# Nanobody edits against a bacterial four helix bundle protein

The target was a four helix bundle protein from bacteria, possibly a single domain of it.

Target sequence: MQEERRSISSYRDLVVWNAAVDLAVNCYDITTRFPAHELYGMTSQIRRSSTSIAANIAEGHGRESTGAFIQFLRIAQGSLKELETHMVISGRVGLIGQQEMDDILMKASHIGKMLRSMTRSLQRRTS

Starting nanobody (numbered sequentially, not by an antibody scheme): QVQLVESGGGLVQPGRSLRLSCAASGYISNLNTMAWYRQAPGKQRELVASIIGDDGAGYADSVKGRFTISRDNGKNTVYLQMNSLKPEDTAVYYCNVWSKGYWGQGTQVTVSS

Here is the predicted structure of the unmutated complex.
């Protein structure tokens, strides 16, 4: 029934939200070492796209319609792809090393799988 | 700031067990996601097991039912219990805290007769 759900009703209890927050914190750490001239370039882009993943998960959860939740999970998926692109570019231009780039891409892939799994589960419930 | 030290690797025969440890040093008040990865020679590094909070354990299909990830409550140590080891499990095993991006040197696991 509802006891577990009441204690877990917050978006902060979602596994995928917590993983996305951890990824965003990692991106902040990585970009701390970027040159100052990237502050309004790649540093800004990476920090914005990474934080948007968790933010859209939370916003979708706060919408009371399952359809709206799915929409925001898809927006989060878009932000994830944007981050992946920024990481690939950052690696190719030498702002990050190969291992740092690969690490973020592996974490992003894991989050992407969670987002798709949740979206499919929610779609079954709306049929 | 946070240093990760993996230990417990070694050479073992197929069917045996190993327990890997990952000790995180430095200030860590609430590590949410910690994970074990592995990389065999010539292959991509792959996620093996993850733990989020106290209950959020996940496993790769290739190790499900044989490996168990656990976390020392109130301490900065994560374990990987590896049972029924197979030659295919041979790899360097790495621990990672998702929020920090730190990787240790890894610990070698070799499963061979």
């Amino acid at each position: 029934m509802q006891e577990e759900r009441r204690s877990i009703s917050s978006y902060r209890d979602l596994v995928v939200w917590n993983a996305a927050v951890d990824l965003a914190v990692n991106c902040y750490d990585i970009t701390t070492r970027f040159p100052a001239h990237e502050l309004y370039g790649m540093t800004s882009q990476i920090r914005r796209s990474s934080t948007s993943i968790a933010a859209n998960i939370a916003e979708g959860h706060g919408r009371e319609s399952t359809g709206a939740f799915i929409q925001f999970l898809r927006i989060a998926q878009g932000s994830l792809k944007e981050l992946e692109t920024h990481m690939v570019i950052s690696g190719r231009v030498g702002l990050i090393g190969q291992q740092e780039m690969d690490d973020i891409l592996m974490k992003a892939s894991h989050i992407g799988k969670m987002l798709r799994s949740m979206t499919r589960s929610l779609q079954r419930r709306t049929s | 700031q946070v240093q990760l030290v993996e230990s417990g690797g070694g050479l073992v025969q197929p069917g045996r067990s190993l327990r890997l440890s990952c000790a995180a040093s430095g200030y860590i008040s609430n590590l949410n996601t910690m994970a074990w990865y592995r990389q065999a020679p010539g292959k991509q590094r792959e996620l093996v097991a993850s733990i989020i909070g106290d209950d959020g354990a996940g496993y790769a299909d290739s190790v499900k039912g044989r490996f168990t990830i656990s976390r020392d409550n109130g301490k900065n140590t994560v374990y990987l219990q590896m049972n029924s080891l197979k030659p295919e499990d041979t790899a360097v095993y790495y621990c990672n805290v998702w929020s920090k991006g730190y990787w240790g040197q890894g610990t070698q696991v070799t499963v061979s007769s």

All structures and binding effects described here were predicted by computation, and none was measured.

## The loops facing target Asp22 and Val15

Each mutant was compared with the reference, the best design so far and at this point the starting nanobody. Thr33Ala in CDR1 and Ser99Ala in CDR3 removed two of the binder's hydroxyls. Thr33 had hydrogen-bonded to target Asp22 through both backbone and side chain, and Ser99 had rested against target Asp22 and Val25. Predicted binding was reduced, and the edits were dropped. The mutant could not be placed reliably on the target, perhaps because alanine offered the aspartate no side-chain partner.

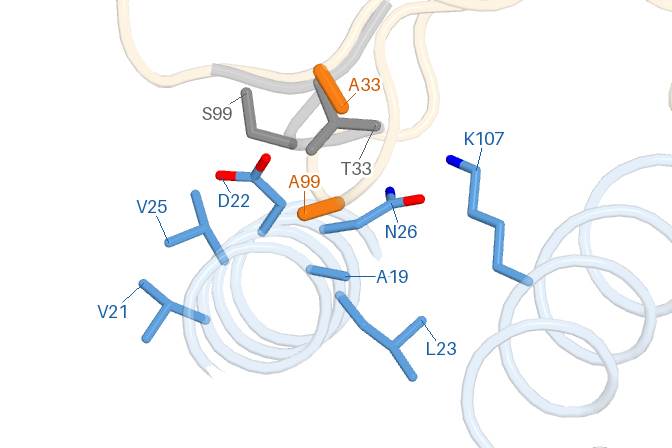
Thr33Ala and Ser99Ala are overlaid on the reference pose near target Asp22 and Val25, with old side chains gray, new ones orange and target residues blue. Only one of the repeated predictions is pictured each time, with dashes for its possible hydrogen bonds; a bond that most other predictions lack is treated as absent in the text.

Thr33Ser shortened the same Asp22 partner, while Ile52Asp replaced a CDR2 residue that lay against target Val15 and Asn18. This pair ranked lower than the reference and gave no dependable model of the complex. A carboxylate beside a valine was a plausible liability, although the loss of threonine's methyl could also have mattered.

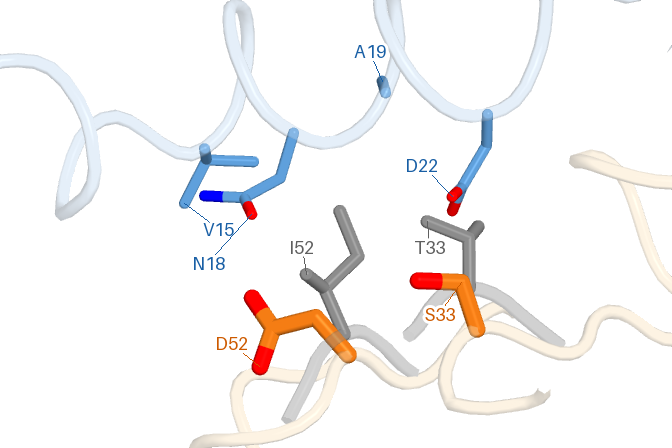
Ile52Asp and Thr33Ser are overlaid on the reference pose beside target Val15, Asn18 and Asp22.

Asn32Arg in CDR1 came with Gly56Asp in CDR2. Asn32 had hydrogen-bonded to target Asn18, whereas Gly56 had no consistent contact. Predicted binding was improved, and this mutant became the reference.

The nanobody settled into a shifted pose. Arg32 still lay against Asn18, without the hydrogen bond. Asp56 formed backbone and side-chain hydrogen bonds to target His110 and leaned on Met114. Binder Thr33 reached target Ala19, framework Tyr37 hydrogen-bonded to target Lys107, and framework Gln44 met target Gln99, while binder Thr33 and Trp98 lost backbone hydrogen bonds to target Asp22 and Lys107, respectively. A new polar anchor at His110 may have outweighed those losses, but neither edit was tested alone.

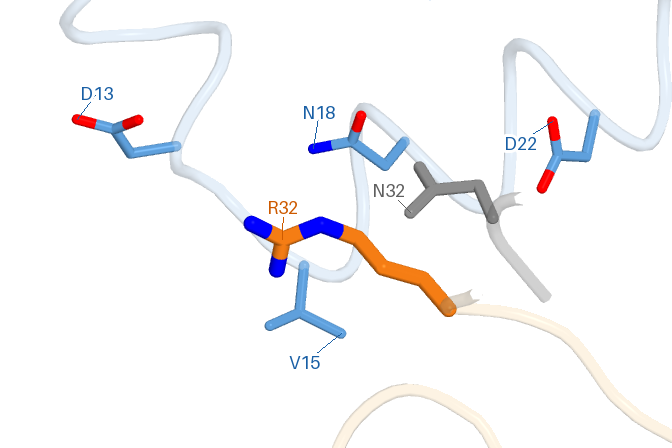
Asn32Arg is shown with target Asp13, Val15, Asn18 and Asp22.

## CDR2 and CDR3 across the target's helices

The next mutant carried Ile52Val, Ala57Thr, Trp98Phe and Lys100Ser. In the reference, Ile52 spanned target Val15, Ala19, His110 and Met114, and Trp98 covered target Ala19, Asp22, Lys107, His110 and Ile111. Ala57 only grazed target His110, and Lys100 lay against target Asp29. The combination was computed to be strongly unfavorable and was not kept. Its position on the target was uncertain. Shrinking both large hydrophobic side chains may have left the middle of the interface underfilled.

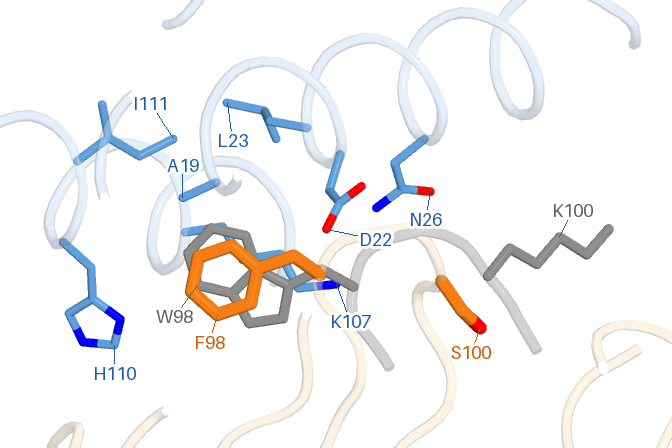
Trp98Phe and Lys100Ser are shown with target Ala19, Asp22, Lys107, His110 and Ile111.

Ala57Thr, Trp98Phe and Lys100Ser were then combined with Gly101Pro, at a CDR3 position with no regular target contact. Even with Ile52 intact, this mutant ranked far lower, and no reliable pose emerged. The shared edits were therefore suspects, especially the smaller ring at position 98, though proline could separately have distorted the loop.

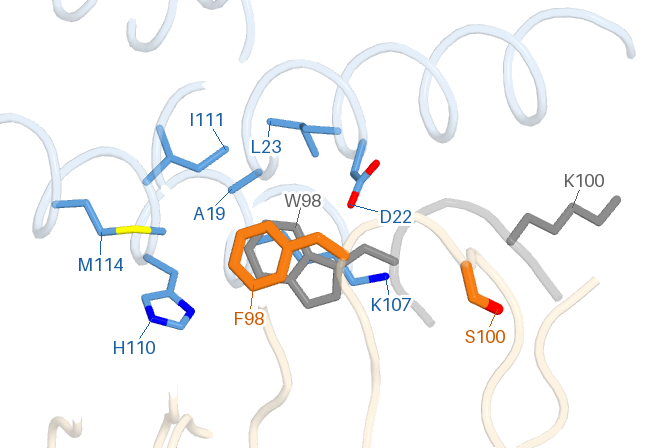
Trp98Phe and Lys100Ser are shown near target Ala19, Lys107, Ile111 and Met114.

Gly58Ser added a side chain where CDR2 brushed target His110, and Ser99Tyr put an aromatic ring where serine met target Asp22 and Val25. The pair was expected to hurt binding considerably. The model did not settle on a binding mode, so crowding at either small residue was only a possible explanation.

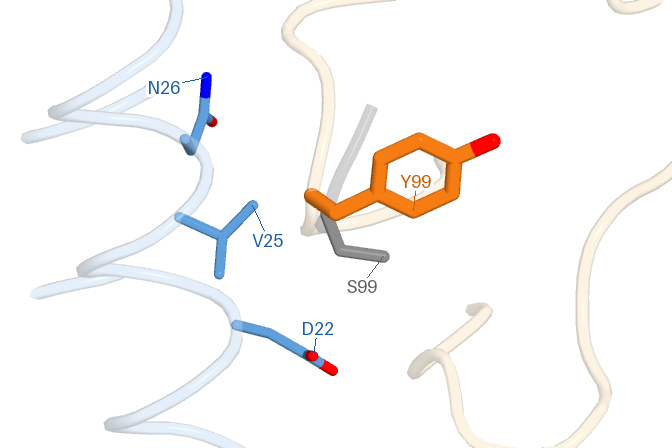
Ser99Tyr is shown beside target Asp22, Val25 and Asn26.

Thr33Lys, Ser50Ala, Gly53Trp and Trp98His touched all three binding loops. Thr33 had hydrogen-bonded to target Asp22 and Ser50 to target His110, Gly53 had skimmed target Val15, and Trp98 had bridged target Ala19 and Ile111. Predicted binding was greatly reduced, with no trustworthy placement. Lysine could in principle have paired with Asp22, but the mutant gave up both hydroxyls and much of the central ring surface while adding bulk at a glycine.

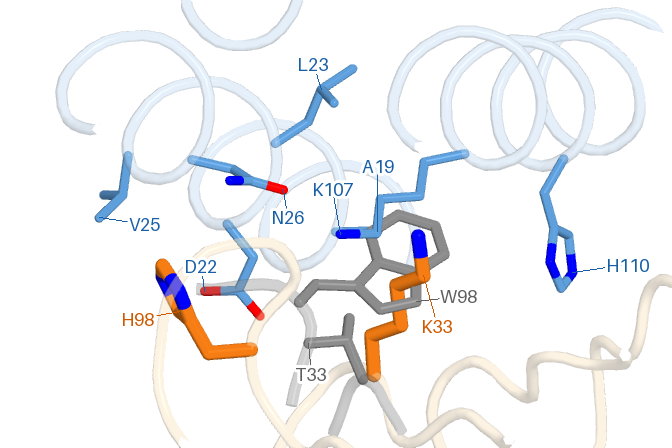
Trp98His and Thr33Lys are overlaid on the reference pose near target Ala19, Asp22, Lys107 and His110.

Two chemically conservative edits followed: Arg32Lys, at the contact with target Asn18, and Trp98Phe, in the patch around target Ala19 and Ile111. The mutant ranked far below the reference and could not be docked convincingly. Every mutant containing Phe98 had now fared badly, suggesting that aromatic character could not substitute for the breadth of tryptophan's indole, although Lys32 may have contributed.

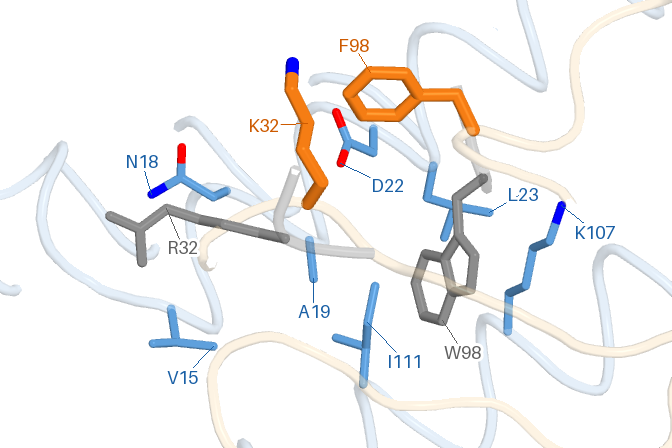
Trp98Phe and Arg32Lys are overlaid on the reference pose with target Asn18, Ala19, Lys107 and Ile111.

## Small residues around target His110 and Asp22

Ser50Asp and Ser99Asn enlarged two serines, the first a hydrogen-bond partner of target His110 and the second a neighbor of target Asp22 and Val25. Together they were computed to be highly unfavorable. The predicted arrangement was too uncertain to read contacts from. Both replacements could still form hydrogen bonds, so size, geometry or the added charge seemed likelier problems than a lack of polarity.

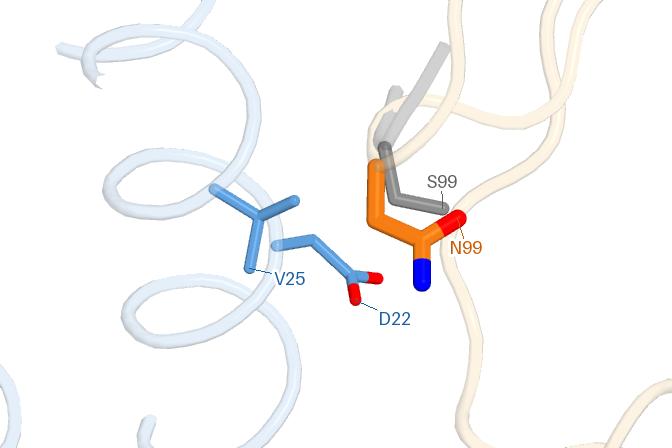
Ser99Asn is shown with target Asp22 and Val25.

Ile51Val and Gly58Pro altered two CDR2 residues at the fringe of target His110. Predicted binding was reduced, so the reference stood. In a shifted pose, Val51 had no lasting contact and Pro58 rested on target Met114. Binder Tyr37 and Arg45 reached target Met106, and binder Thr33 regained its backbone bond to target Asp22. However, Thr33 left target Ala19, binder Arg32 left target Asn18, and Tyr37 lost a hydrogen bond to target Asp103. The new hydrophobic contacts apparently did not repay what the movement cost.

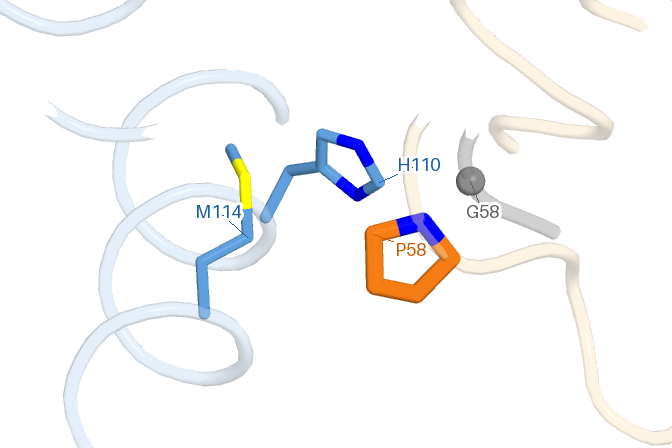
Gly58Pro is shown near target His110 and Met114, with the old binder overlaid on the new pose.

Gly53Ala and Gly58Arg gave side chains to glycines that lightly touched target Val15 and His110, respectively. This mutant ranked much lower and lacked a credible pose. The glycines may have allowed a close approach or a backbone shape that other residues could not adopt. Arginine also added positive charge to a binder facing target Lys107 and Lys113.

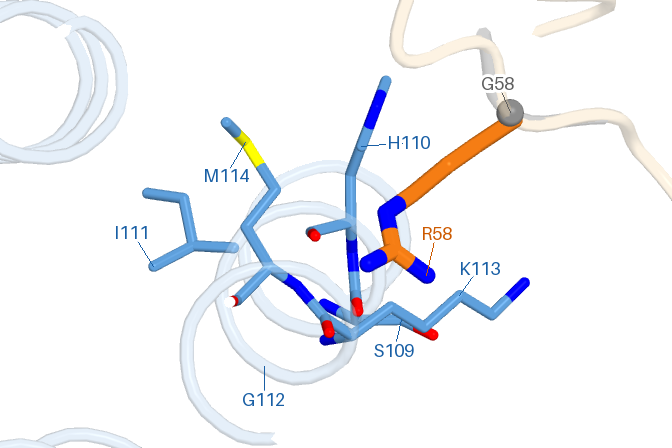
Gly58Arg is overlaid on the reference pose near target His110, Lys113 and Met114.

## The patch between target Val15 and Met114, and its rim

Ser29Ala, Ile51Leu, Ile52Leu and Ala57Ser were made together. Ser29 in CDR1 had no consistent contact, Ile51 and Ala57 grazed target His110, and Ile52 lay across target Val15, Ala19, His110 and Met114. Predicted binding was greatly improved, and all four edits were carried into the new reference.

Ala29 stayed clear of the target, Leu51 and Leu52 kept their predecessors' partners, and Ser57 now also brushed target Lys113. Binder Lys100 gained a salt bridge to target Asp103, at the price of approaching the like-charged target Lys107, and binder Gln44 lost its contact with target Gln99. Leucine branches farther from the backbone than isoleucine and may have fitted the patch better. Still, these modest contact changes did not clearly explain so large a gain, and no single edit could be credited.

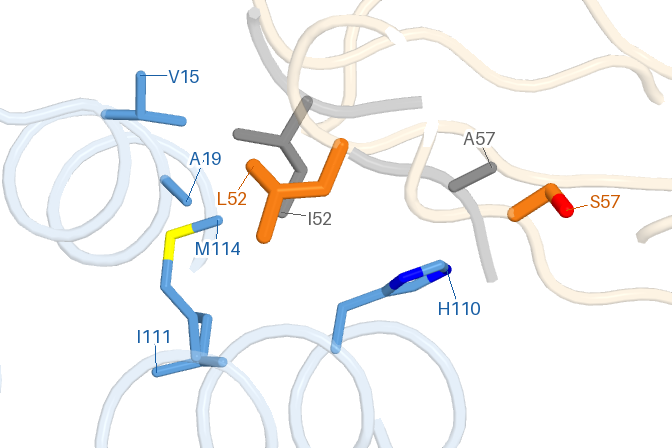
Ile52Leu and Ala57Ser are shown with target Val15, Ala19, His110 and Met114.

Ser50Tyr, Leu52Phe, Trp98Gln and Lys100Tyr were applied to this reference. Ser50 had bonded to target His110, Leu52 had covered the patch around target Met114, Trp98 had lain on target Ala19, Lys107, His110 and Ile111, and Lys100 had paired with target Asp103. The set was expected to hurt severely, and the complex could not be modelled with confidence. Aromatic rings added elsewhere seemingly did not make up for losing the indole and the salt bridge, and may have crowded His110.

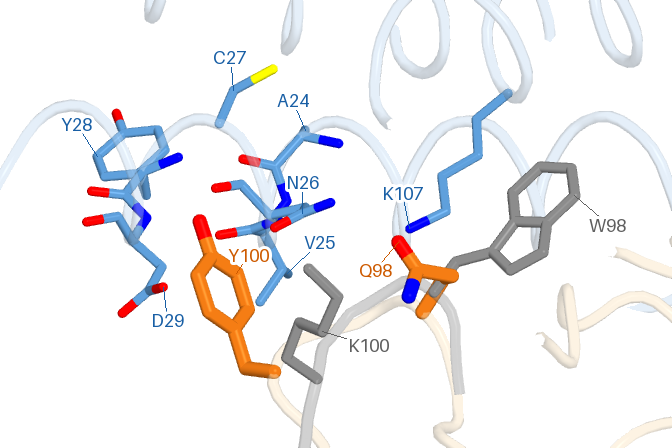
Trp98Gln and Lys100Tyr are overlaid on the reference pose near target Val25, Asn26, Asp29 and Lys107.

Another mutant combined Leu52Ile and Trp98Tyr, at the two main hydrophobic contacts, with Asp56Thr and Lys100Asn. Asp56 had held target His110 by hydrogen bonds and target Lys113 by a salt bridge, while Lys100 had paired with target Asp103. Predicted binding was sharply reduced, leaving no well-defined pose. Neutral side chains could not preserve either ion pair, which probably compounded the changes in the center.

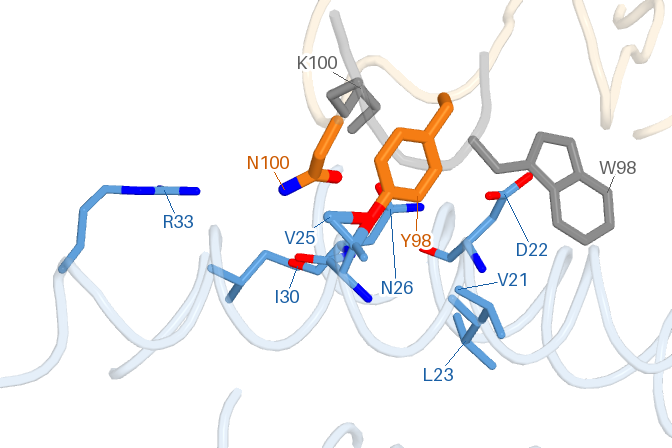
Trp98Tyr and Lys100Asn are shown with target Asp22, Val25, Asn26 and Arg33.

Ser50Arg, Leu52Val, Gly58Asn and Tyr59His all fell in CDR2. Ser50 had bonded to target His110, and Leu52 had reached from target Val15 to Met114. Gly58 and Tyr59 had glancing contacts with target Met106, and Gly58 also with His110. The edits were computed to be very unfavorable, and the binder's placement was unresolved. Arginine may have been too long and too positive for this lysine-bearing helix, and valine too short for the patch.

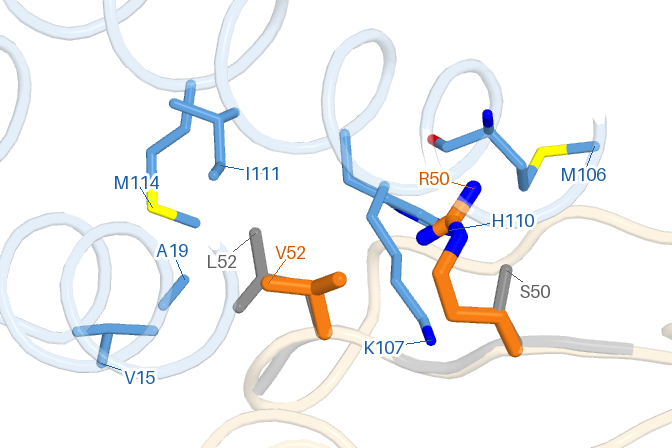
Leu52Val and Ser50Arg are overlaid on the reference pose with target Val15, Lys107, His110 and Met114.

## The edges of the interface and the CDR2 backbone

Ser57Asp placed a negative charge where serine had skimmed target His110 and Lys113, and Ser99Gly removed the side chain next to target Asp22 and Val25. The mutant ranked far lower, without a pose firm enough to interpret. Any attraction to Lys113 was apparently insufficient. Glycine may have loosened CDR3, or the new aspartate may have repelled the binder's own Asp56.

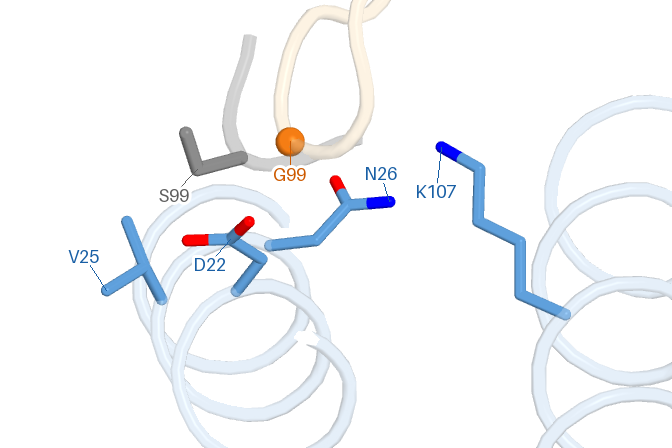
Ser99Gly is shown near target Asp22, Val25 and Asn26.

Thr33Ser, Ser50Asn, Tyr59His and Ser99Pro came next. Thr33 had contacted target Ala19 and Asp22, Ser50 had bonded to target His110, Tyr59 had brushed target Met106, and Ser99 had met target Asp22 and Val25. Predicted binding was reduced by a wide margin, and no dependable complex was obtained. Position 99 had by now been made smaller, larger and more rigid without benefit, hinting at a specific need for serine, though always alongside other edits.

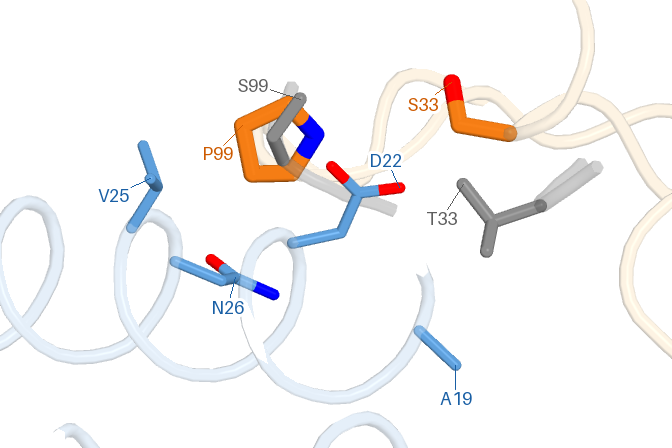
Ser99Pro and Thr33Ser are shown with target Ala19, Asp22 and Val25.

Thr33Pro removed a hydroxyl bonded to target Asp22, and Leu52Ile restored the original residue over target Val15 and Met114. With them came Leu51Ser and Tyr59Gln, at light contacts with target His110 and Met106, respectively. The combination was expected to hurt substantially and was set aside.

All four positions kept their neighbors, but Pro33 could not donate a hydrogen bond to Asp22. Binder Tyr37 lost its hold on target Asp103, and binder Asp56 lost its backbone bond to His110. Binder Arg32 gained a salt bridge to Asp22, and His110 gained hydrogen bonds to binder Asp55 and the Ser50 backbone. These evidently did not compensate, and the similar contacts left the size of the drop partly unexplained.

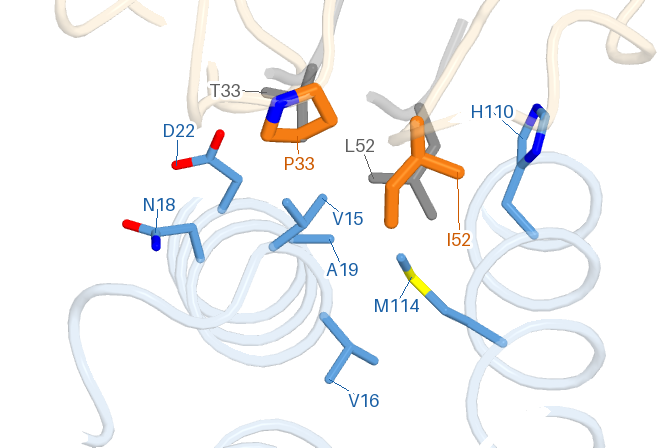
Leu52Ile and Thr33Pro are shown with target Val15, Ala19, Asp22, His110 and Met114.

Leu51Gly and Ser57Asn changed two peripheral CDR2 residues, both grazing target His110 and Ser57 also target Lys113. This mutant ranked far below the reference and had no reliable docking geometry. Such light contacts did not account for the loss. Position 51 usually points into a nanobody's own core, so glycine there may have removed support for the loop.

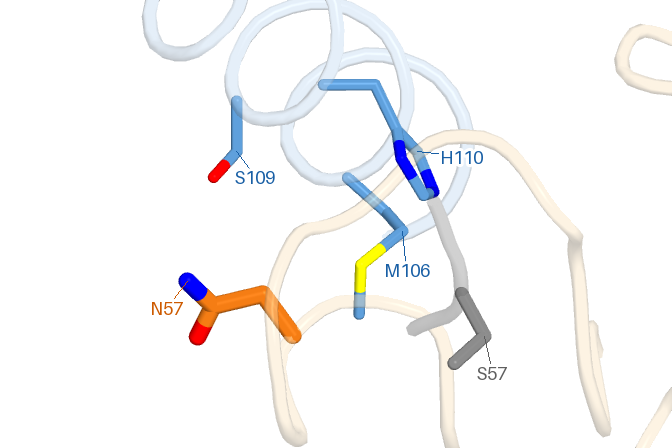
Ser57Asn is overlaid on the reference pose near target Met106, Ser109 and His110.

## The resulting design and the target's preferences

The best design overall carried Asn32Arg and Gly56Asp, followed by Ser29Ala, Ile51Leu, Ile52Leu and Ala57Ser. Its predicted binding was greatly improved over the starting nanobody, with moderate confidence in the modelled interface.

Final sequence: QVQLVESGGGLVQPGRSLRLSCAASGYIANLRTMAWYRQAPGKQRELVASLLGDDDSGYADSVKGRFTISRDNGKNTVYLQMNSLKPEDTAVYYCNVWSKGYWGQGTQVTVSS

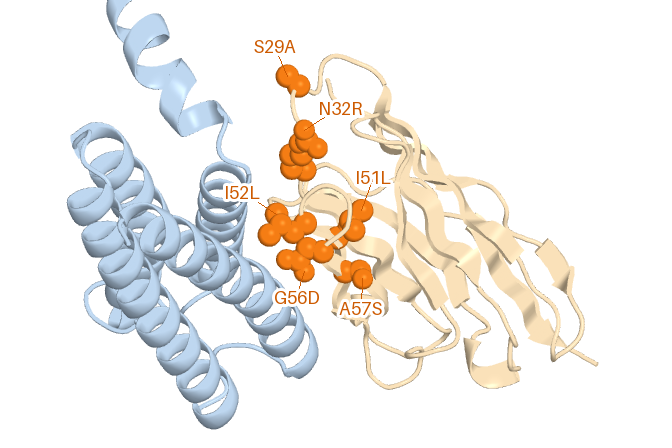
The whole final complex is shown with the target pale blue, the binder pale orange and the side chains that differ from the start as orange spheres.

Every mutant held several edits, so preferences at single positions remained inferences. In the center, the predictions favored a broad indole at binder position 98, over target Ala19, Lys107, His110 and Ile111. Beside it they favored a medium-sized aliphatic residue at 52, leucine in the best design, over target Val15, Ala19, His110 and Met114.

Around that center they favored small hydroxyl-bearing residues, with binder Thr33 and Ser99 at target Asp22 and binder Ser50 at target His110. Complementary charges completed the rim: binder Asp56 for target His110 and Lys113, and binder Lys100 for target Asp103. The framework also took part, with Tyr37 bonding to target Asp103 and Lys107, Leu47 resting on target Met106, and Glu46 meeting target Gln99.

The predictions disfavored mutants that replaced Trp98, even with another aromatic, or put a shorter, charged or aromatic residue at binder position 52. They also argued against altering the binder's Thr33, Ser50 or Ser99, neutralizing Asp56 or Lys100, shrinking position 51, going larger than serine at 57, or adding side chains at Gly53 and Gly58.